Minibinder variants against Chloropicon ribosomal protein S8

The target is ribosomal protein S8 from Chloropicon.

Target sequence: MNTFSNFYSRVQNAQRLGDPLVSMPWTHKTWRLAIALKRLKYIEDFEISSKSEKSKGNFKKDFPKILLHLIPGGFSYLKQVSKPSRRVYRKAKDIKIHERPYGSFIVSTNLGLLSCQEAKTMNLGGEVLCEVY

Starting binder sequence: GKEKELEKKREEILRNVLFDMQRELIRDFIVLEKEGEKTDDSEEHKRLTKKAKKIMNKISKKHEKRAKRKLKKLQ

In silico complex, binder last:
């Protein structure tokens, strides 16, 4: 199961239902995406929830979850663009500013996850992960 | 016109501030990513998350203030 795919569906469904919280497995990828969404102010906050006891923290077998705190109306649309079956890459010069003033594409660059506006400003291309507006 | 020139200068200021902010964030986030790859400990990942949020807030506020000062001088 593609964790990015599951992430987008869960977040979009929760936002559409007006649910202020959504949980999913923590991975390096979902962690980076949550940081990007918070930095771009599409979500209020996020945190890691863990089931490991402190005395057992050395077991390395816990399965932490990431919990997103959603903003009512913070975005109305979140959908995966690049999929494992069909990856989407754009060179910096081919990146376009999103039509909506507060919309963006999130681009995975060699310098991190950036909005399309940020990636274009920094002259960086990469994989277009998702669209949010 | 004079309004279009002013808007161009405003856009340039914001672009430069954003560029500087992203360079600072990337430096610190690369370190955090490497730290996160070294462990599967959820408490360490919580610590790294708090650290990322602090860095994000500190750098964002710094550059927001820079942008406000530069835009004020433009007027």
């Amino acid at each position: 199961m593609n964790t990015f795919s599951n992430f987008y569906s869960r977040v979009q469904n929760a936002q559409r239902l007006g649910d202020p919280l959504v949980s999913m497995p923590w991975t390096h990828k979902t962690w980076r995406l949550a940081i990007a969404l918070k930095r771009l102010k599409y979500i209020e906050d996020f945190e890691i929830s863990s089931k490991s006891e402190k005395s057992k923290g050395n077991f390395k077998k816990d399965f932490p979850k990431i919990l997103l705190h959603l903003i009512p109306g913070g975005f109305s649309y979140l959908k995966q663009v690049s999929k494992p079956s069909r990856r989407v890459y754009r060179k910096a010069k081919d990146i376009k500013i999103h039509e909506r003033p507060y919309g963006s594409f999130i681009v995975s660059t060699n310098l991190g996850l950036l909005s399309c506006q940020e990636a274009k400003t920094m002259n960086l291309g990469g994989e277009v992960l998702c669209e949010v507006y | 016109g004079k309004e279009k020139e002013l808007e161009k200068k405003r856009e340039e200021i914001l672009r430069n501030v954003l560029f500087d902010m992203q360079r600072e964030l990337i430096r610190d986030f690369i370190v955090l990513e490497k730290e996160g790859e070294k462990t599967d400990d959820s408490e360490e990942h919580k610590r790294l998350t708090k650290k990322a949020k602090k860095i994000m807030n500190k750098i964002s506020k710094k550059h927001e203030k820079r942008a406000k000062r530069k835009l004020k001088k433009l007027q």

All structures and binding changes described here come from computational prediction, not measurement.

1. T49I replaces Thr49 in the binder's second helix. The starting design, which is the current lead, cannot be placed reliably on the target, so its contacts are unknown. The binder with T49I is predicted to underperform it. The mutant has no dependable placement either, leaving the loss unexplained.

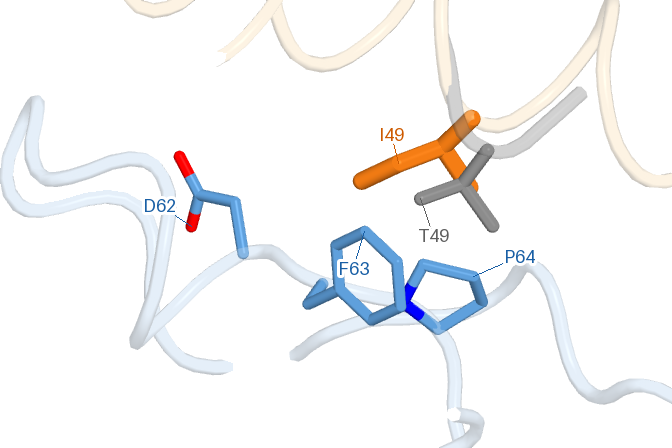
T49I near target Asp62, Phe63 and Pro64, with the old side chain overlaid in gray, the new one in orange and target residues in blue. Each close-up shows one of several predicted models, with close polar atoms joined by dashes; the text goes by what most predictions agree on, which may be fewer bonds.

2. L48W puts a large aromatic ring in place of binder Leu48, a second-helix residue with no assignable partners. The substitution is a predicted loss for binding. Its position on the target remains uncertain, so no particular clash can be blamed.

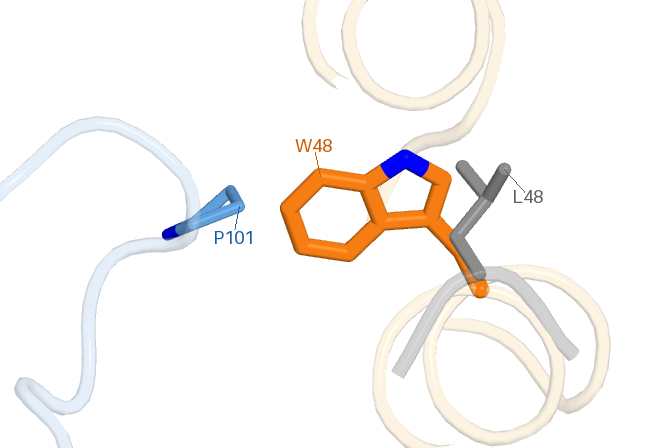
L48W near target Pro101, with the old binder laid onto the new pose.

3. L48R and K53G add a positive charge and remove another along the binder's second helix, where the original contacts are undefined. Computed binding after the pair is worse than that of the current lead. No reliable interface emerges. Glycine may destabilize the helix, but the two effects cannot be separated.

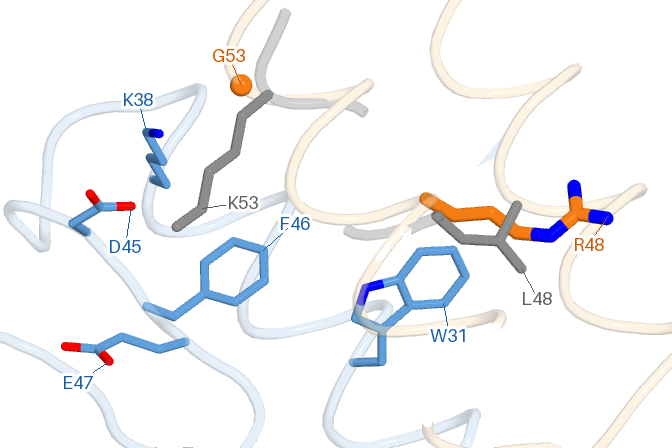
L48R and K53G with target Trp31, Lys38, Asp45, Phe46 and Glu47.

4. H45F exchanges the polar ring of binder His45, also in the second helix and without known partners, for a nonpolar one. It appears inconsequential for predicted binding, and the starting design stays. With neither complex well defined, this says little about which ring suits the site.

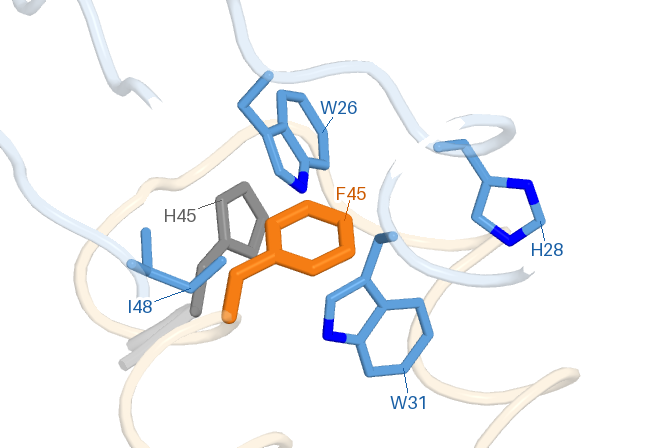
H45F with target Trp26, His28, Trp31 and Ile48.

5. L32G removes the side chain of Leu32 in the binder's first helix, whose contacts are likewise unknown. The mutant is predicted to underperform the current lead. It still finds no settled orientation, and glycine's low helix propensity is only a possible cause.

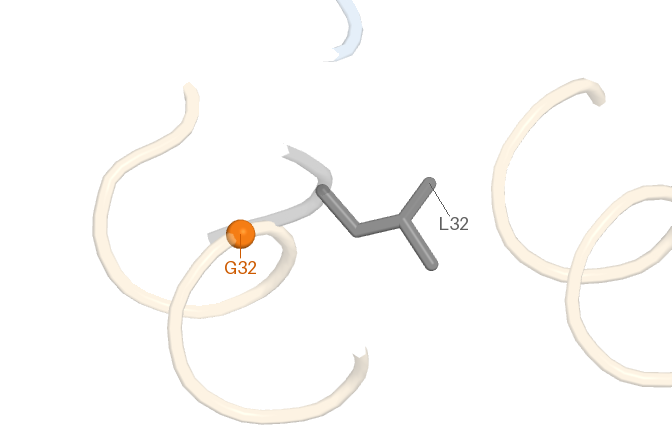
L32G with the old binder laid onto the new pose and no target residue near enough to draw.

6. F29L swaps Phe29, a first-helix binder residue with no established contacts, for a smaller aliphatic side chain. This is a large predicted gain for binding, and the mutant becomes the current lead. The binder now takes a well-defined position, with Leu29 against target Arg39. Leucine plausibly lets the helix settle where a rigid aromatic ring does not fit.

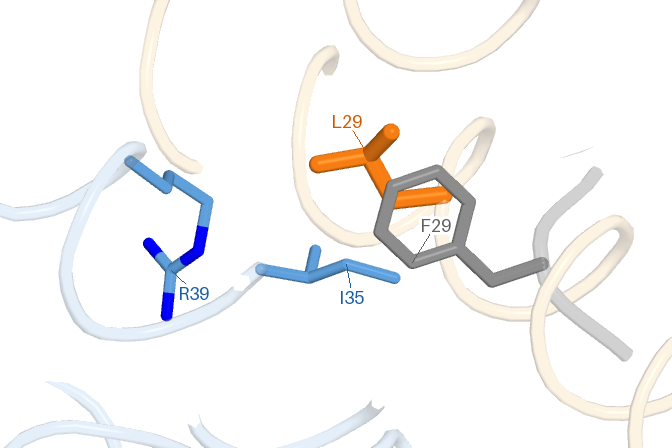
F29L with target Ile35 and Arg39.

7. I26V shortens binder Ile26, which rests on target Leu114 and Met122 from the first helix. Modelled binding after I26V is far worse than that of the current lead. Valine keeps both partners and also meets target Arg39, so the contacts alone do not explain the drop. It may fill this hydrophobic patch less snugly.

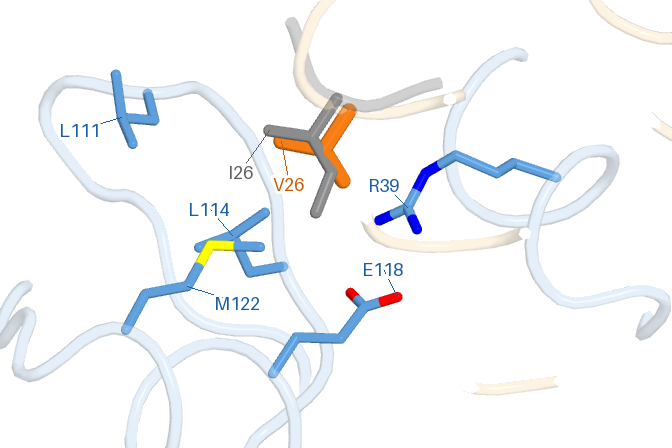
I26V with target Arg39, Leu111, Leu114, Glu118 and Met122.

8. T39I and H45F alter the binder's loop and second helix. The Thr39 backbone hydrogen-bonds to target His28, while His45 hydrogen-bonds to target Trp26 and nestles among that residue, His28 and Trp31. The pair appears strongly detrimental to predicted binding. The binder loses its defined placement, perhaps because phenylalanine cannot make histidine's hydrogen bond, though T39I may also contribute.

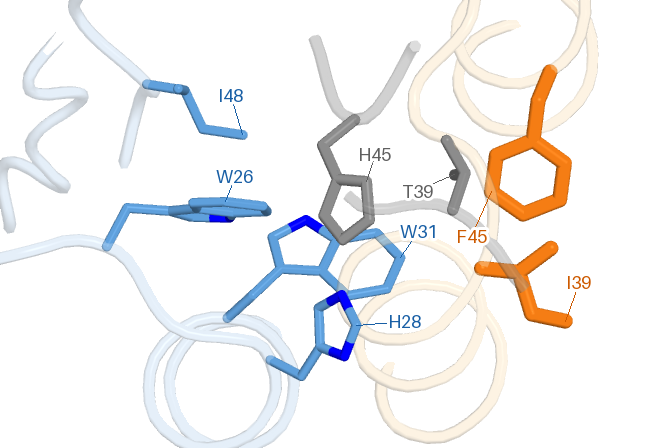
T39I and H45F laid onto the earlier pose, with target Trp26, His28, Trp31 and Ile48.

9. S42N enlarges binder Ser42, which lies against target Pro64 early in the second helix. The binder with S42N is predicted to match the current lead, which stays. Asn42 reaches target Ser50 as well as Pro64, but binder Asp40 loses its hydrogen bond to target His28. The changes may offset each other.

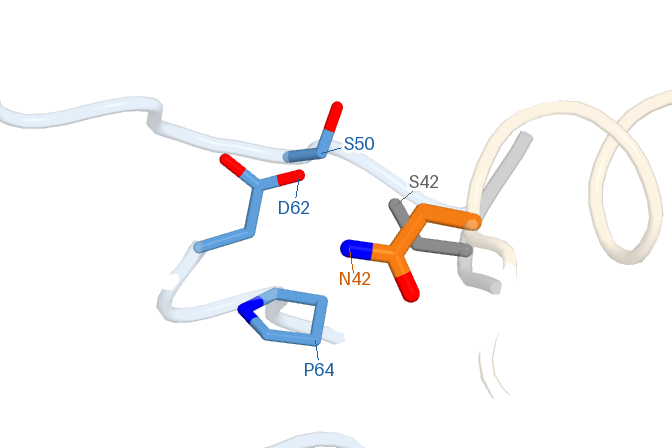
S42N with target Ser50, Asp62 and Pro64.

10. E43L removes the charge of the neighboring binder residue, Glu43, which only grazes target Ser50 and Ser52. The substitution is computed to be binding-neutral and is not kept. Leu43 makes no consistent contact, suggesting that the position lies outside the working interface.

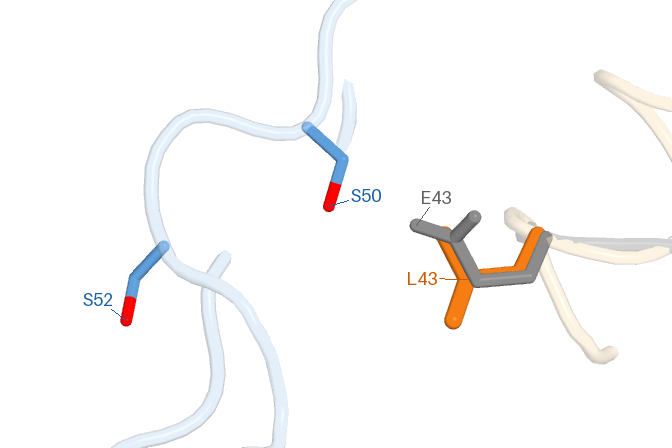
E43L with target Ser50 and Ser52.

11. T49V replaces the hydroxyl of binder Thr49 with a methyl group. In the current lead, this threonine hydrogen-bonds to target Trp31 and leans on target Phe46. Predicted binding after T49V is far worse, and the complex is no longer well defined. Because valine has nearly the same shape, the hydroxyl probably matters, which also fits the loss with T49I.

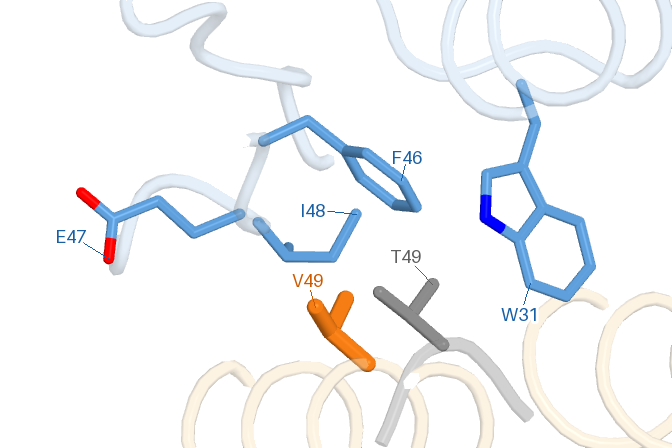
T49V with target Trp31, Phe46, Glu47 and Ile48.

12. R23F and G36V both change the binder's first helix, where Arg23 lies against target Met122 and Gly36 brushes target His28 and Trp31. Together they appear detrimental to modelled binding. The binder shifts: Phe23 has no stable partner, Val36 meets target Trp26 and Ile48, and binder Arg15 and Leu18 reach target Thr121. Binder Leu25 leaves target Arg39, and binder Ile26 leaves target Leu114 and Met122. That lost packing may be the cost, though neither substitution can be singled out.

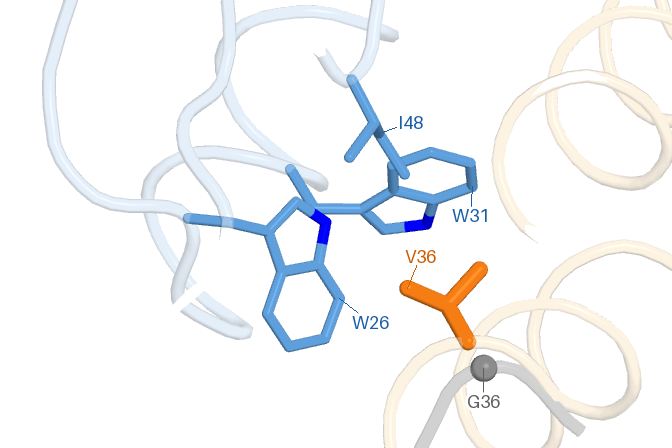
G36V with target Trp26, Trp31 and Ile48, the old binder laid onto the new pose.

13. L29W introduces an indole ring at binder Leu29, which touches target Arg39. The mutant is predicted to underperform the current lead by a wide margin. Trp29 contacts target Ile35 and Arg39, and other contacts form elsewhere, while binder Arg23 leaves target Met122. Both phenylalanine and tryptophan trail leucine, suggesting that aromatic bulk fits poorly here even when it reaches more residues.

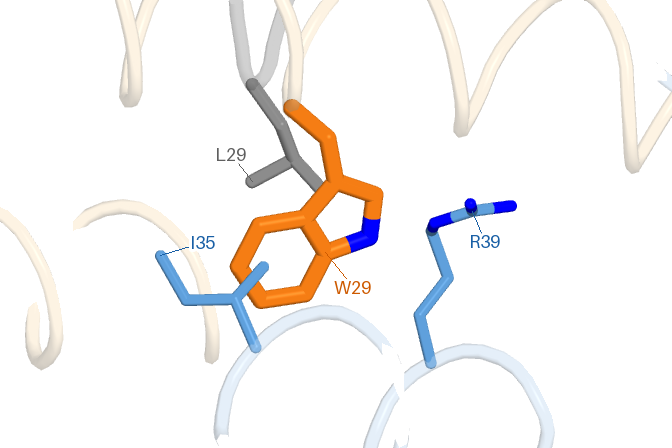
L29W with target Ile35 and Arg39.

14. I26V and E33K trim binder Ile26, next to target Leu114 and Met122, and reverse the charge of first-helix Glu33, which forms a salt bridge with target Arg32. The combination is a large predicted loss for binding, with no reliable placement. Lysine could repel Arg32, but I26V is very costly alone, so the effect of E33K is unknown.

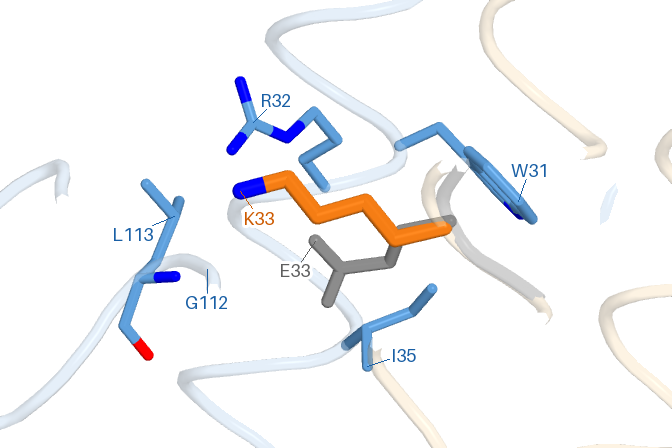
E33K laid onto the earlier pose, with target Trp31, Arg32, Ile35, Gly112 and Leu113.

15. H45A removes the ring of binder His45 from among target Trp26, His28 and Trp31. Computed binding after H45A is far worse than that of the current lead. Ala45 touches only Trp26, without the hydrogen bond. Some contacts form elsewhere, but binder Arg23, Leu29 and Asp40 lose theirs with target Met122, Arg39 and His28, respectively. Histidine probably anchors the binder in this aromatic cluster.

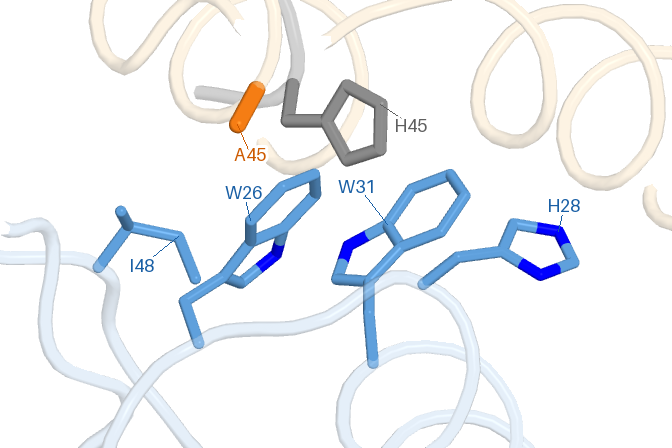
H45A with target Trp26, His28, Trp31 and Ile48.

16. E33Y replaces binder Glu33, the salt-bridge partner of target Arg32, with a neutral aromatic residue. It appears inconsequential for predicted binding and is not carried forward. Tyr33 hydrogen-bonds to the Arg32 backbone and lies against target Arg32, Ile35 and Gly112. These contacts may compensate for the missing salt bridge and for binder Arg23 leaving target Met122.

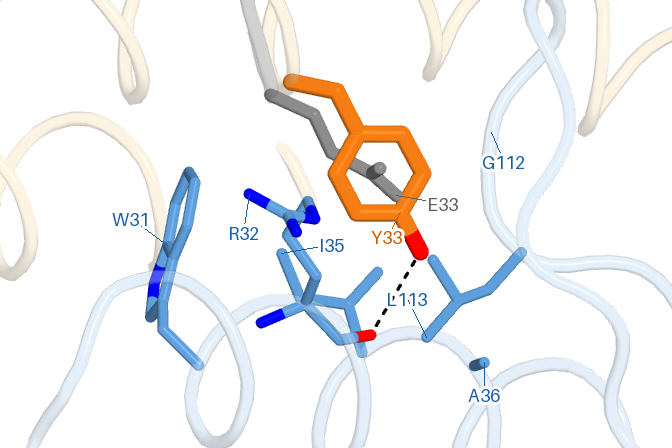
E33Y with target residues including Arg32, Ile35 and Gly112.

17. S42I and S60E change two serines in the binder's second helix: Ser42 touches target Pro64, and Ser60 just reaches target Lys41. The mutant is predicted to outbind the current lead and replaces it. Ile42 spreads across target Trp26, Ile48, Ser50 and Pro64, while Glu60 forms a salt bridge with Lys41. Covering a largely nonpolar patch and pairing opposite charges could each help, but their shares are unresolved.

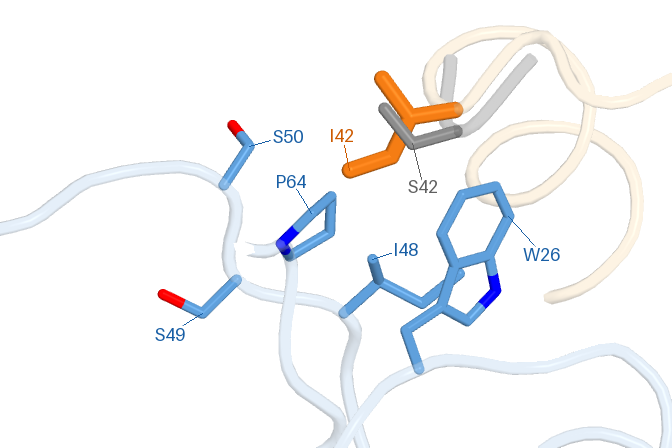
S42I with target Trp26, Ile48, Ser49, Ser50 and Pro64.

18. L18W enlarges binder Leu18, a first-helix residue without a consistent target partner. It is a predicted gain for binding and is kept. Trp18 lies against target Leu40 and Lys41. Binder Gln22 trades its contact with target Glu118 for hydrogen bonds to the backbone and side chain of target Arg39. Binder Glu33 gains target Ile35, while binder Met56 leaves Arg39. The indole probably spans a gap that leucine cannot, extending the interface.

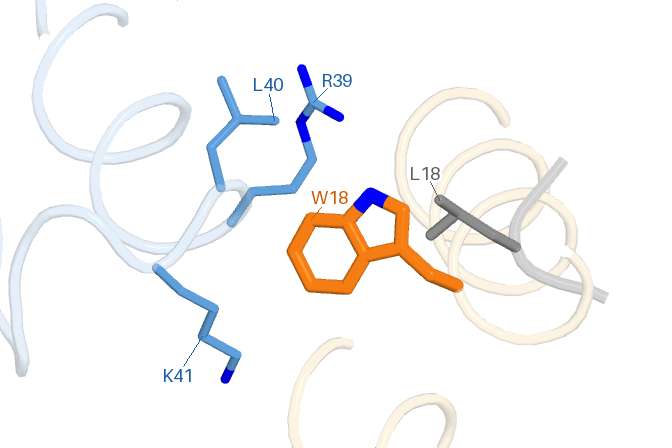
L18W with target Arg39, Leu40 and Lys41.

The best design overall is mutant 18, which carries L18W, F29L, S42I and S60E. It is predicted to bind far better than the starting design, through a confidently modelled interface.

Final binder sequence: GKEKELEKKREEILRNVWFDMQRELIRDLIVLEKEGEKTDDIEEHKRLTKKAKKIMNKIEKKHEKRAKRKLKKLQ

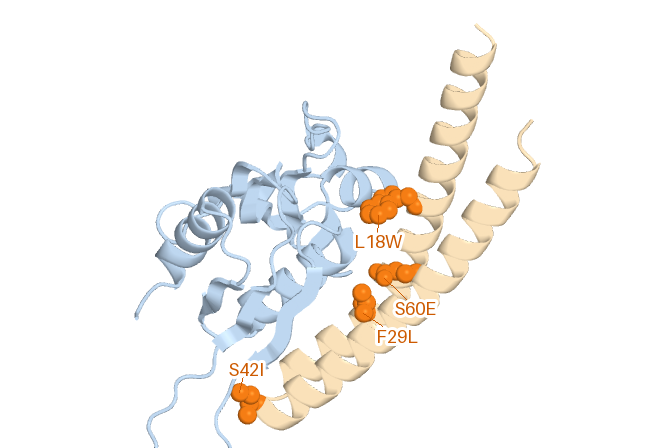
The final complex, with the target in pale blue, the binder in pale orange and side chains that differ from the start as orange spheres.

Along the binder's second helix, the predictions favor histidine at 45 against target Trp26 and Trp31, and threonine at 49 to hydrogen-bond with Trp31. They also favor, as a pair, isoleucine at 42 on the patch around target Ile48 and Pro64, and glutamate at 60 opposite target Lys41. In the final model, binder Lys53 and Glu37 add salt bridges to target Asp45 and Arg32, respectively, and the binder's loop hydrogen-bonds to target His28.

Along the first helix, the predictions favor tryptophan at 18 beside target Leu40 and Lys41, isoleucine at 26 on target Leu114 and Met122, and leucine at 29. That leucine is not among the final model's steady contacts, so its value may lie in leaving room. Binder position 33 tolerates glutamate or tyrosine, and 43 glutamate or leucine. The changes to avoid are aromatic bulk at 29, shortening the side chain at 26, removing the ring at 45, losing the hydroxyl at 49 and, less certainly, placing tryptophan at 48 or introducing glycine within the helices.